# Nanobody mutations against a RelE/ParE toxin

The target is a type II toxin-antitoxin system RelE/ParE family toxin from Xanthomonadaceae.

Target sequence: MKPARWRPLALRDVDEAAAWYGAEGGLALELAFTKALESAVTTLMRNPAAGSSRHAVVLKLPQIRVWPLKRFPYLLFYNERATDIVIWRVLHMQRDIPAWMSAHP

Starting nanobody, numbered sequentially: QVQLVESGGGLVQPGGSLRLSCAASPFNSFLYKMIWVRQAPGKGPEWIAYIVFDGVEFRDDSTKGRFTISRDNAKNTLYLQMTSLKPEDTALYYCARSRASSDEIEYRGPGTQVTVSS

Predicted structure:
């Protein structure tokens, strides 16, 4: 099991998403999002190779892997290192990925 | 509606130990920076340590090695295990919440008094 490290931008991504769901659906929806995120991170800490590497070429980030959150349209972008995993971004799959791909061609 | 409720404080002799608890509701504390802060009479608040996800950061070197911060995600409860207590550890201890990427406290609990005295 490898511990997770979070890049500053990933922390901001999570704060923004949680705030958005809280505003749209109240505390219950915010709680559901945070549980989905916790579950995803726990899964990746146990099995770092689980994420798809299909985005690595397009993003020019050969180590990057992608894992979807259950029931929420968000993708968790991370890479595996020798002793940990590094969470890069937590992005909405329809809204944020085109913008991110444009900024990191 | 957010509630942070501390417990476990009290009077203890120097060299003694205490375990503080902070019950959080109705939010999932995993997503937030959860902080232990202490405030002695006539002094400003001092951050002891915090947890963000699985990461722990100590802000007070005098407690590092004597205090352990932990979280039970199933119980949504934050802990501070204190050992080798000294009279200078006497303070009101409270837990607080901030956004994961921020140092601005959004909510704090009422605190639990820890008094270290012979």
């Amino acid at each position: 099991m490898k511990p997770a490290r979070w890049r500053p931008l990933a922390l901001r991504d999570v704060d923004e998403a949680a705030a958005w769901y809280g505003a749209e659906g109240g505390l219950a929806l915010e709680l559901a999002f945070t549980k989905a995120l916790e579950s995803a991170v726990t899964t990746l800490m146990r099995n770092p190779a689980a994420g798809s590497s299909r985005h690595a070429v397009v993003l020019k980030l050969p180590q990057i892997r992608v894992w979807p959150l259950k029931r929420f349209p968000y993708l968790l972008f991370y890479n595996e290192r020798a002793t940990d995993i590094v969470i890069w971004r937590v992005l909405h799959m329809q809204r944020d990925i085109p913008a991110w791909m444009s900024a990191h061609p | 509606q957010v509630q942070l409720v501390e417990s476990g404080g009290g009077l203890v002799q120097p060299g003694g130990s205490l375990r503080l608890s902070c019950a959080a509701s109705p939010f999932n504390s995993f997503l937030y920076k959860m902080i232990w802060v202490r405030q002695a009479p006539g002094k400003g608040p001092e951050w002891i340590a915090y947890i963000v996800f699985d990461g722990v950061e100590f802000r007070d070197d005098s407690t590092k090695g004597r205090f352990t911060i932990s979280r039970d995600n199933a119980k949504n409860t934050l802990y501070l295990q204190m050992t080798s207590l000294k009279p200078e550890d006497t303070a009101l201890y409270y837990c607080a919440r901030s956004r994961a990427s921020s140092d601005e406290i959004e909510y704090r609990g009422p605190g639990t008094q820890v008094t270290v005295s012979s």

Every structure and outcome here reflects how a prediction model sees the interface, and none is a laboratory measurement.

## Round 1

What does Pro26Gly, in the binder's CDR1 loop, do?

Prediction: Binding is expected to stay about the same. Proline has no stable target contact, and glycine only grazes the target's Leu27. New packing elsewhere, against target Val14 and Leu37, brings no clear benefit, so the starting design remains the current lead.

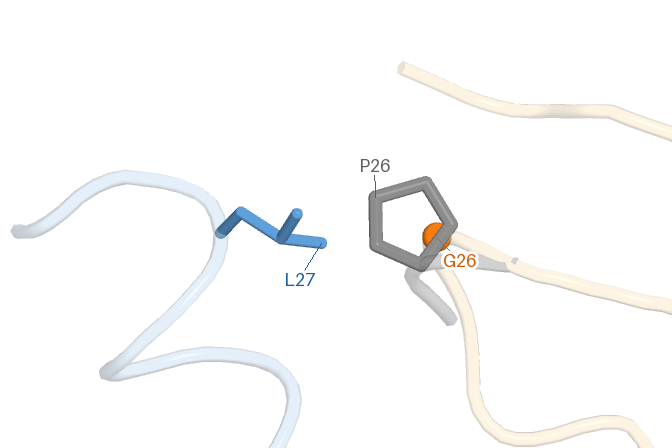
Pro26Gly near target Leu27, with the old side chain gray, the new one orange and target residues blue. Here and below, any dashes link polar atoms that lie close in one sampled model; some don't hold up in repeat predictions, and the text doesn't count them.

## Round 2

How does CDR3 respond to Arg99Lys with Ser101Tyr?

Prediction: The pair is predicted to diminish binding. Ser101 lies against the target's Arg12 and hydrogen-bonds to its Asp15, which Arg99 brushes. The variant cannot be placed reliably and is dropped. Tyrosine may be too bulky, but either mutation could be responsible.

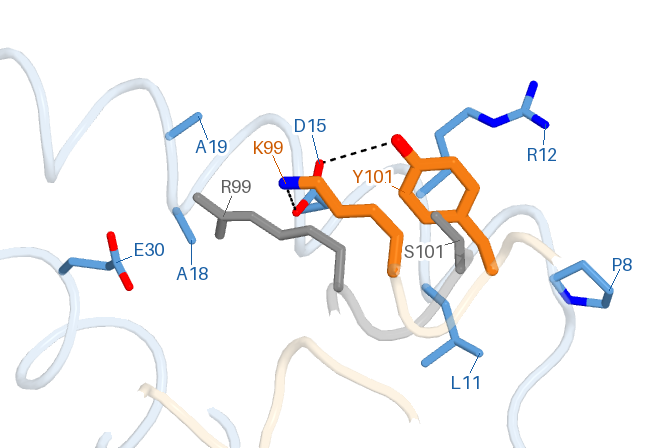
Arg99Lys and Ser101Tyr, with target residues including Arg12, Asp15 and Glu30.

## Round 3

Does adding a hydroxyl in CDR1, through Phe30Tyr, matter?

Prediction: Predicted affinity hardly moves. Either ring rests on the target's Glu38, and the hydroxyl finds no partner. Binder Asn28 loses its hydrogen bond to target Thr34 at little apparent cost. Phe30 stays.

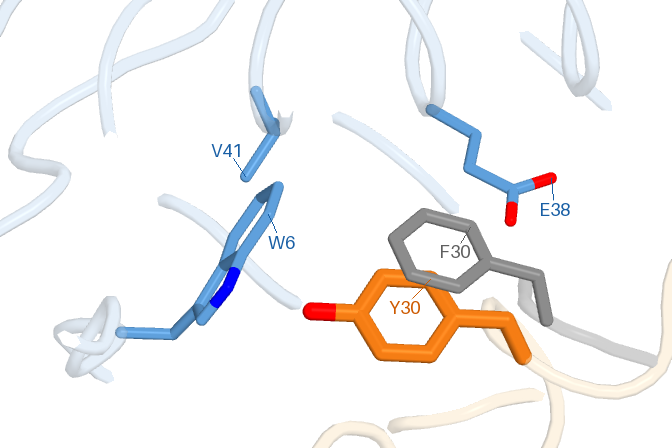
Phe30Tyr beside target Trp6, Glu38 and Val41.

## Round 4

What about Phe53Leu in CDR2?

Prediction: Predicted binding is much the same. Leucine meets the target's Trp6 and Leu11, whereas phenylalanine has no lasting contact. The binder's Asn28 again loses its hydrogen bond, perhaps offsetting that gain, and the mutation is not kept.

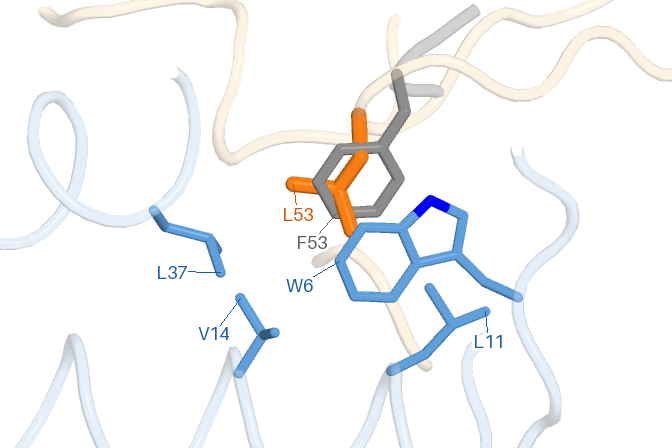
Phe53Leu with target Trp6, Leu11, Val14 and Leu37.

## Round 5

What follows from Phe27Met in CDR1 with Ser101Trp in CDR3?

Prediction: This variant is predicted to bind more weakly. Phe27 has no consistent contact to lose, while tryptophan removes the hydroxyl that bonds to target Asp15. No dependable pose emerges, and the pair is discarded. Together with round 2, this suggests that large rings suit position 101 poorly, though neither round isolates it.

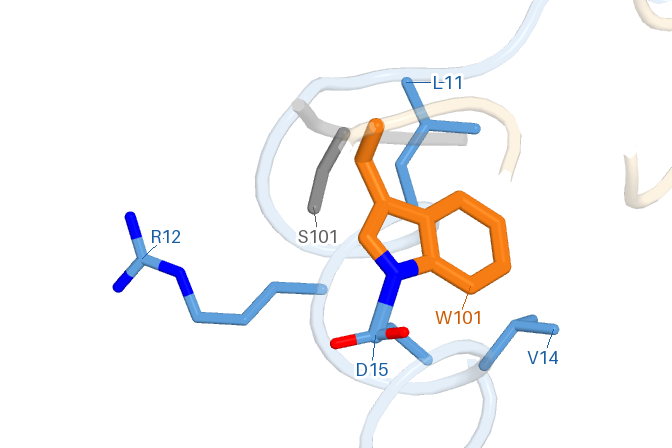
Ser101Trp near target Leu11, Arg12, Val14 and Asp15.

## Round 6

How does Leu31Phe in CDR1 fare?

Prediction: Predicted affinity rises sharply. Leucine rests on the target's Thr34, whereas phenylalanine also reaches its Trp6, Val14, Leu37 and Glu38. The broad ring probably fills a largely hydrophobic patch between strand and helices.

The binder shifts, bringing Arg99 against target Ala19. It gives up the Asn28 hydrogen bond, along with the packing of Phe30 on target Glu38 and Ser101 on target Arg12. This becomes the current lead.

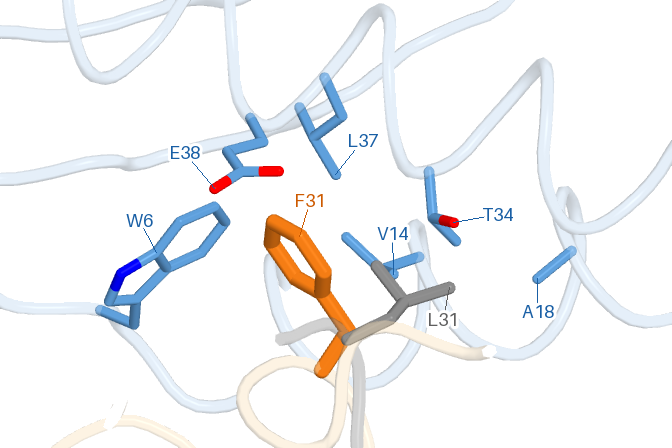
Leu31Phe among target Trp6, Val14, Thr34, Leu37 and Glu38.

## Round 7

What happens when Phe53Gly removes a CDR2 side chain?

Prediction: The mutation is predicted to boost binding greatly. In the current lead, Phe53 touches the target's Trp6, Leu11 and Val14, while glycine scarcely reaches Leu11. Lost contacts do not explain a gain, but the ring may have crowded binder Phe31, which also uses Trp6 and Val14. Gly53 is carried forward.

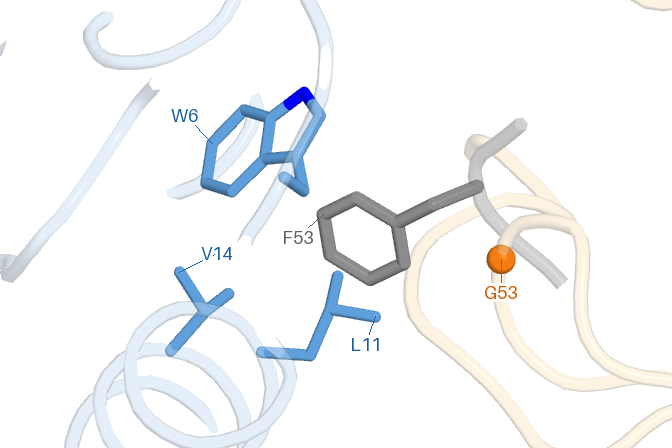
Phe53Gly facing target Trp6, Leu11 and Val14.

## Round 8

Where do Pro26Ser and Phe31Val take CDR1?

Prediction: Predicted binding is far weaker. Serine loses proline's contact with the target's Leu31, and valine keeps target Val14, Thr34 and Leu37 but misses Trp6. The pose shifts, and despite some new CDR1 packing, binder Arg97 loses its salt bridge to target Glu30. Both mutations may contribute, and neither is kept.

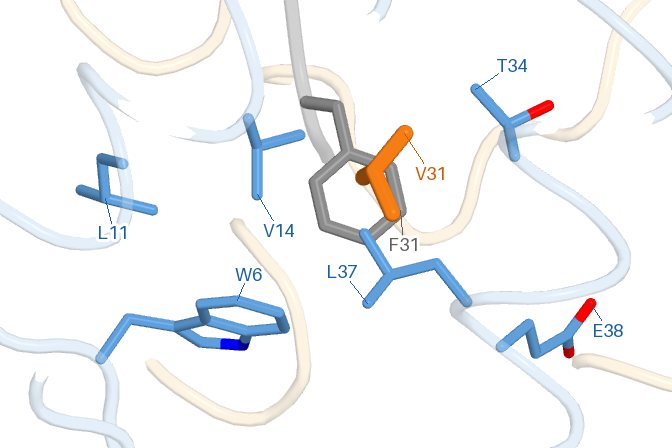
Phe31Val with target Trp6, Val14, Thr34 and Leu37.

## Round 9

What comes of making CDR3 more hydrophobic with Arg99Ile?

Prediction: Predicted affinity falls steeply. Arginine now forms salt bridges with the target's Asp15 and Glu30, hydrogen-bonds to the Asp15 backbone and leans on Ala19. Isoleucine instead meets target Leu27, Glu30 and Leu31 in a different pose. Charge pairing probably helps orient the binder, and Arg99 stays.

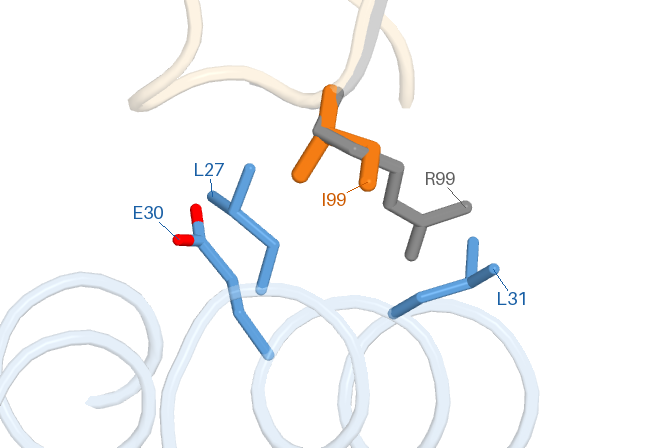
Arg99Ile near target Leu27, Glu30 and Leu31, with the old binder laid onto the new pose.

## Round 10

What if Pro26Gly returns alongside Ser98Ala in CDR3?

Prediction: The pair is predicted to bind much more weakly. In the current lead, Pro26 sits against target Leu31, while Ser98 has no regular partner. The variant has no trustworthy pose and is set aside. Proline may matter more now than in round 1, although Ser98Ala could share the blame.

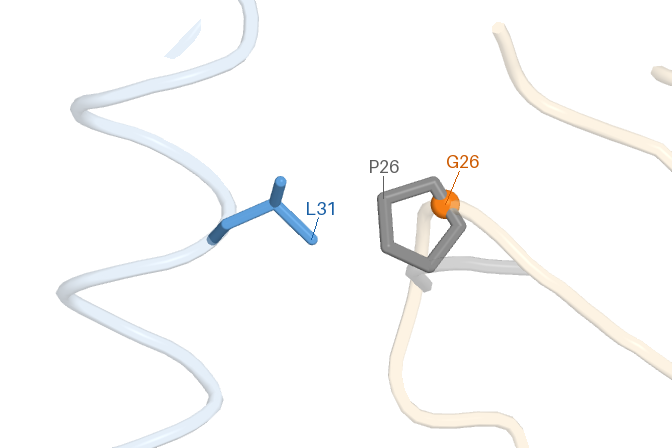
Pro26Gly beside target Leu31.

## Round 11

How does a larger CDR1 ring, Phe31Trp, compare?

Prediction: Predicted affinity holds roughly level. Tryptophan keeps phenylalanine's partners and adds the target's Leu11 and Glu38, hydrogen-bonding to the latter. The patch seems to accept either ring, but the added contacts bring no clear advantage. Phe31 remains.

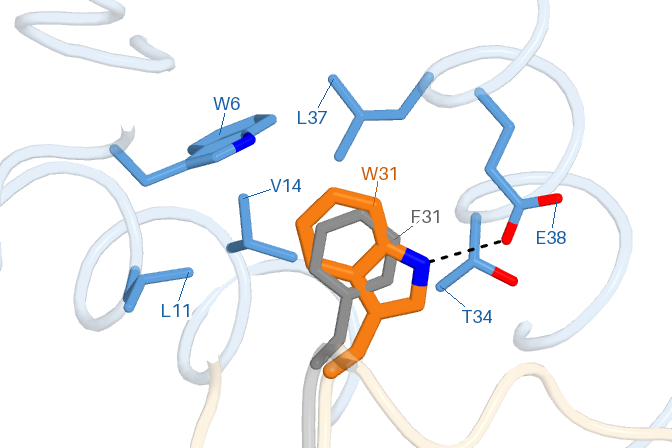
Phe31Trp among target Trp6, Leu11, Val14, Thr34, Leu37 and Glu38.

## Round 12

What do Ala100Val and Ser101Val do together in CDR3?

Prediction: The variant is predicted to bind more tightly. Val100 preserves alanine's packing and backbone hydrogen bond with target Asp15 and also reaches target Arg12. Val101 trades serine's hydrogen bond to Asp15 for contact with Arg12. The valines plausibly cover that arginine's nonpolar stem, though their effects cannot be separated.

Elsewhere, binder Phe31 gains target Glu38 and binder Val52 gains target Leu11, while Arg99 loses its bridge to target Glu30. Both mutations enter the current lead.

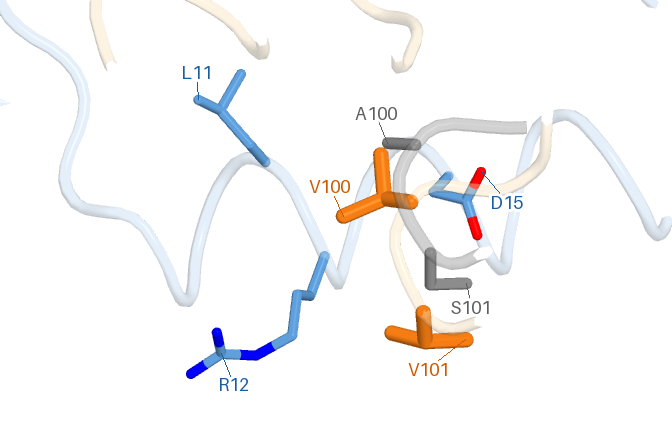
Ala100Val and Ser101Val with target Leu11, Arg12 and Asp15.

## Round 13

And Phe31Gly in CDR1 with Ser98Lys in CDR3?

Prediction: These mutations are predicted to diminish binding severely. Glycine removes the ring spanning the target's hydrophobic patch, and lysine replaces a serine with no settled contact. The model finds no convincing placement. Losing the ring is the likelier cause, though not isolated here, and the current lead stands.

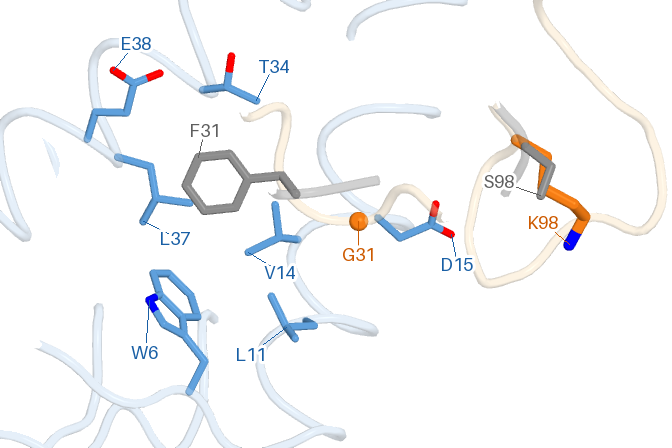
Phe31Gly and Ser98Lys laid onto the earlier pose, with target residues including Trp6, Val14, Asp15 and Leu37.

## Round 14

What is the effect of Pro26Val alone?

Prediction: Predicted binding is much weaker. Both residues lie against the target's Leu31, so contacts do not account for the result. Proline's restricted backbone may hold CDR1 in a shape that suits this pose. Pro26 is retained.

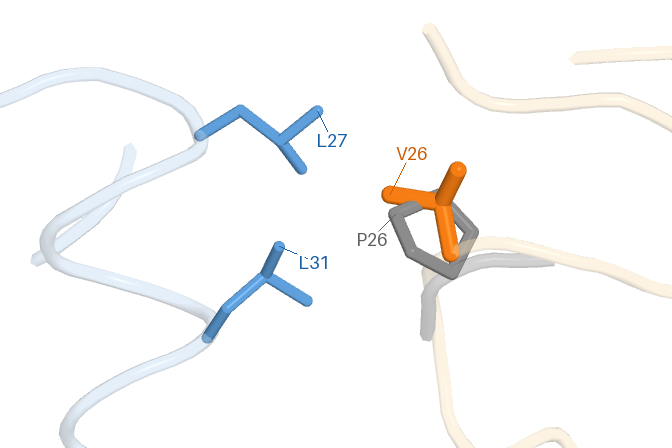
Pro26Val near target Leu27 and Leu31.

## Round 15

How about Phe30Leu in CDR1 with Val52Ile in CDR2?

Prediction: Little change in binding is predicted. Leucine takes over phenylalanine's contact with target Trp6, while isoleucine only skims the target's Leu11, where valine nestles. Both positions appear to tolerate these hydrophobic swaps, but neither mutation is adopted.

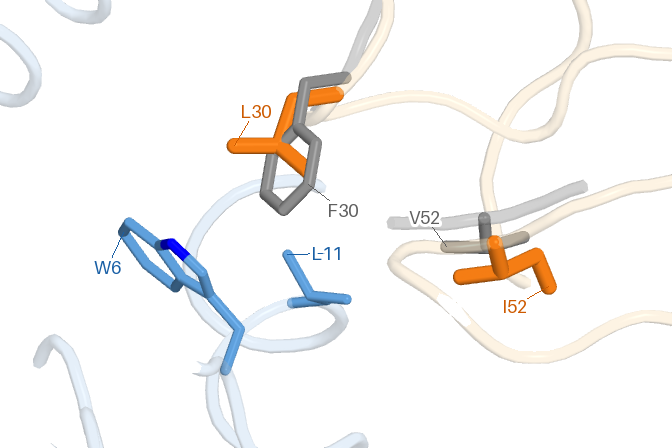
Phe30Leu and Val52Ile beside target Trp6 and Leu11.

## Round 16

What if Phe30Leu comes with Pro26Asp instead?

Prediction: Predicted affinity falls a long way. Leu30 still meets target Trp6, but aspartate hardly reaches proline's partner, target Leu31. Since Phe30Leu is tolerated in round 15, suspicion falls on Pro26Asp, which frees the backbone and puts a charge near a nonpolar residue. The pair is dropped.

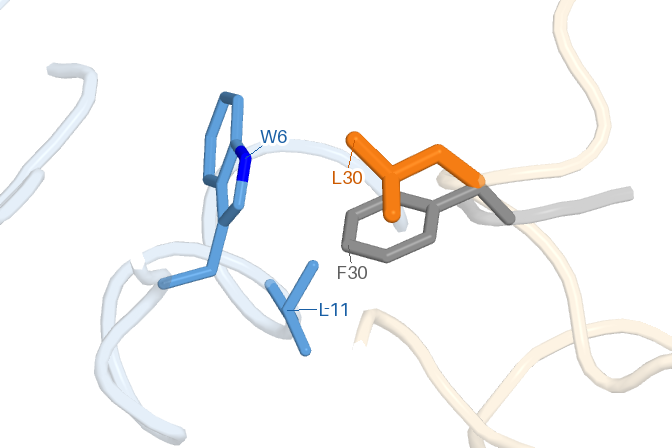
Phe30Leu with target Trp6 and Leu11.

## Round 17

Does a longer CDR2 side chain, Val52Met, make a difference?

Prediction: Predicted binding is essentially unchanged. Methionine touches target Leu11 as valine does. Binder Pro26 and Tyr32 pick up target Leu27 and Ala18, respectively, without evident benefit, so Val52 stays.

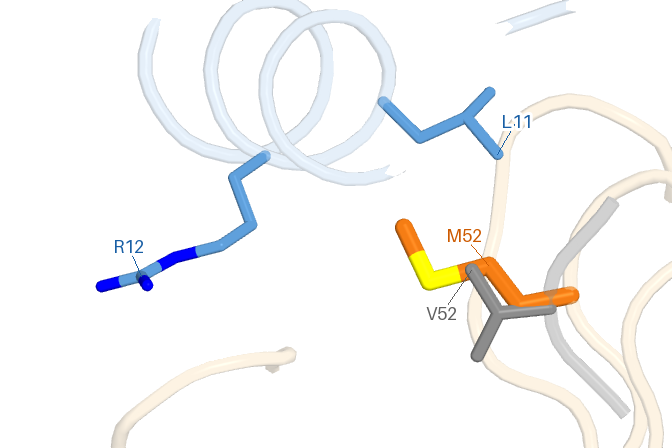
Val52Met near target Leu11 and Arg12.

## What does this target want from a binder?

The best design is that of round 12, carrying Leu31Phe, Phe53Gly, Ala100Val and Ser101Val. It is predicted to bind far more tightly than the start, with a confidently modelled interface.

Final sequence: QVQLVESGGGLVQPGGSLRLSCAASPFNSFFYKMIWVRQAPGKGPEWIAYIVGDGVEFRDDSTKGRFTISRDNAKNTLYLQMTSLKPEDTALYYCARSRVVSDEIEYRGPGTQVTVSS

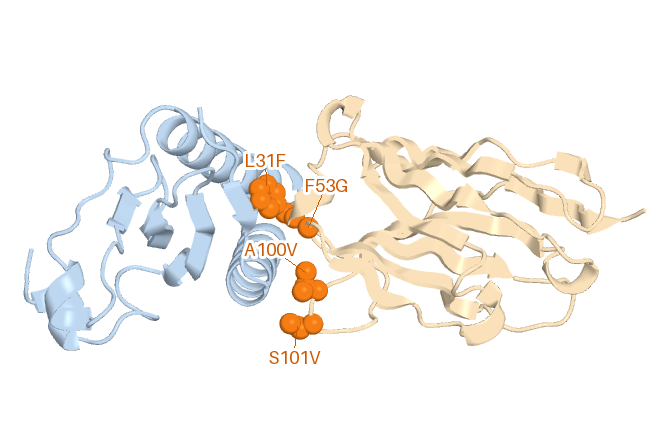
The final complex, with the target pale blue, the binder pale orange and side chains that differ from the start as orange spheres.

The predictions favor an aromatic ring at binder position 31, either phenylalanine or tryptophan, covering the target's Trp6, Val14, Thr34 and Leu37. With Phe31 present, they prefer glycine to phenylalanine at 53 and favor proline at 26, beside target Leu31. Positions 30 and 52, against target Trp6 and Leu11, accept the hydrophobic alternatives tried.

In CDR3, they favor arginine at 99, paired with target Asp15, and valines together at 100 and 101 against target Arg12. Binder Tyr32 and Arg97 make polar contacts with target Glu30, as Asn28 does with target Glu38, although no mutation tests these positions.

The predictions argue against replacing Pro26 in this pose or exchanging Arg99 for a nonpolar residue such as isoleucine. Small side chains at 31 and large rings at 101 also look unfavorable, though that evidence comes mainly from paired mutations.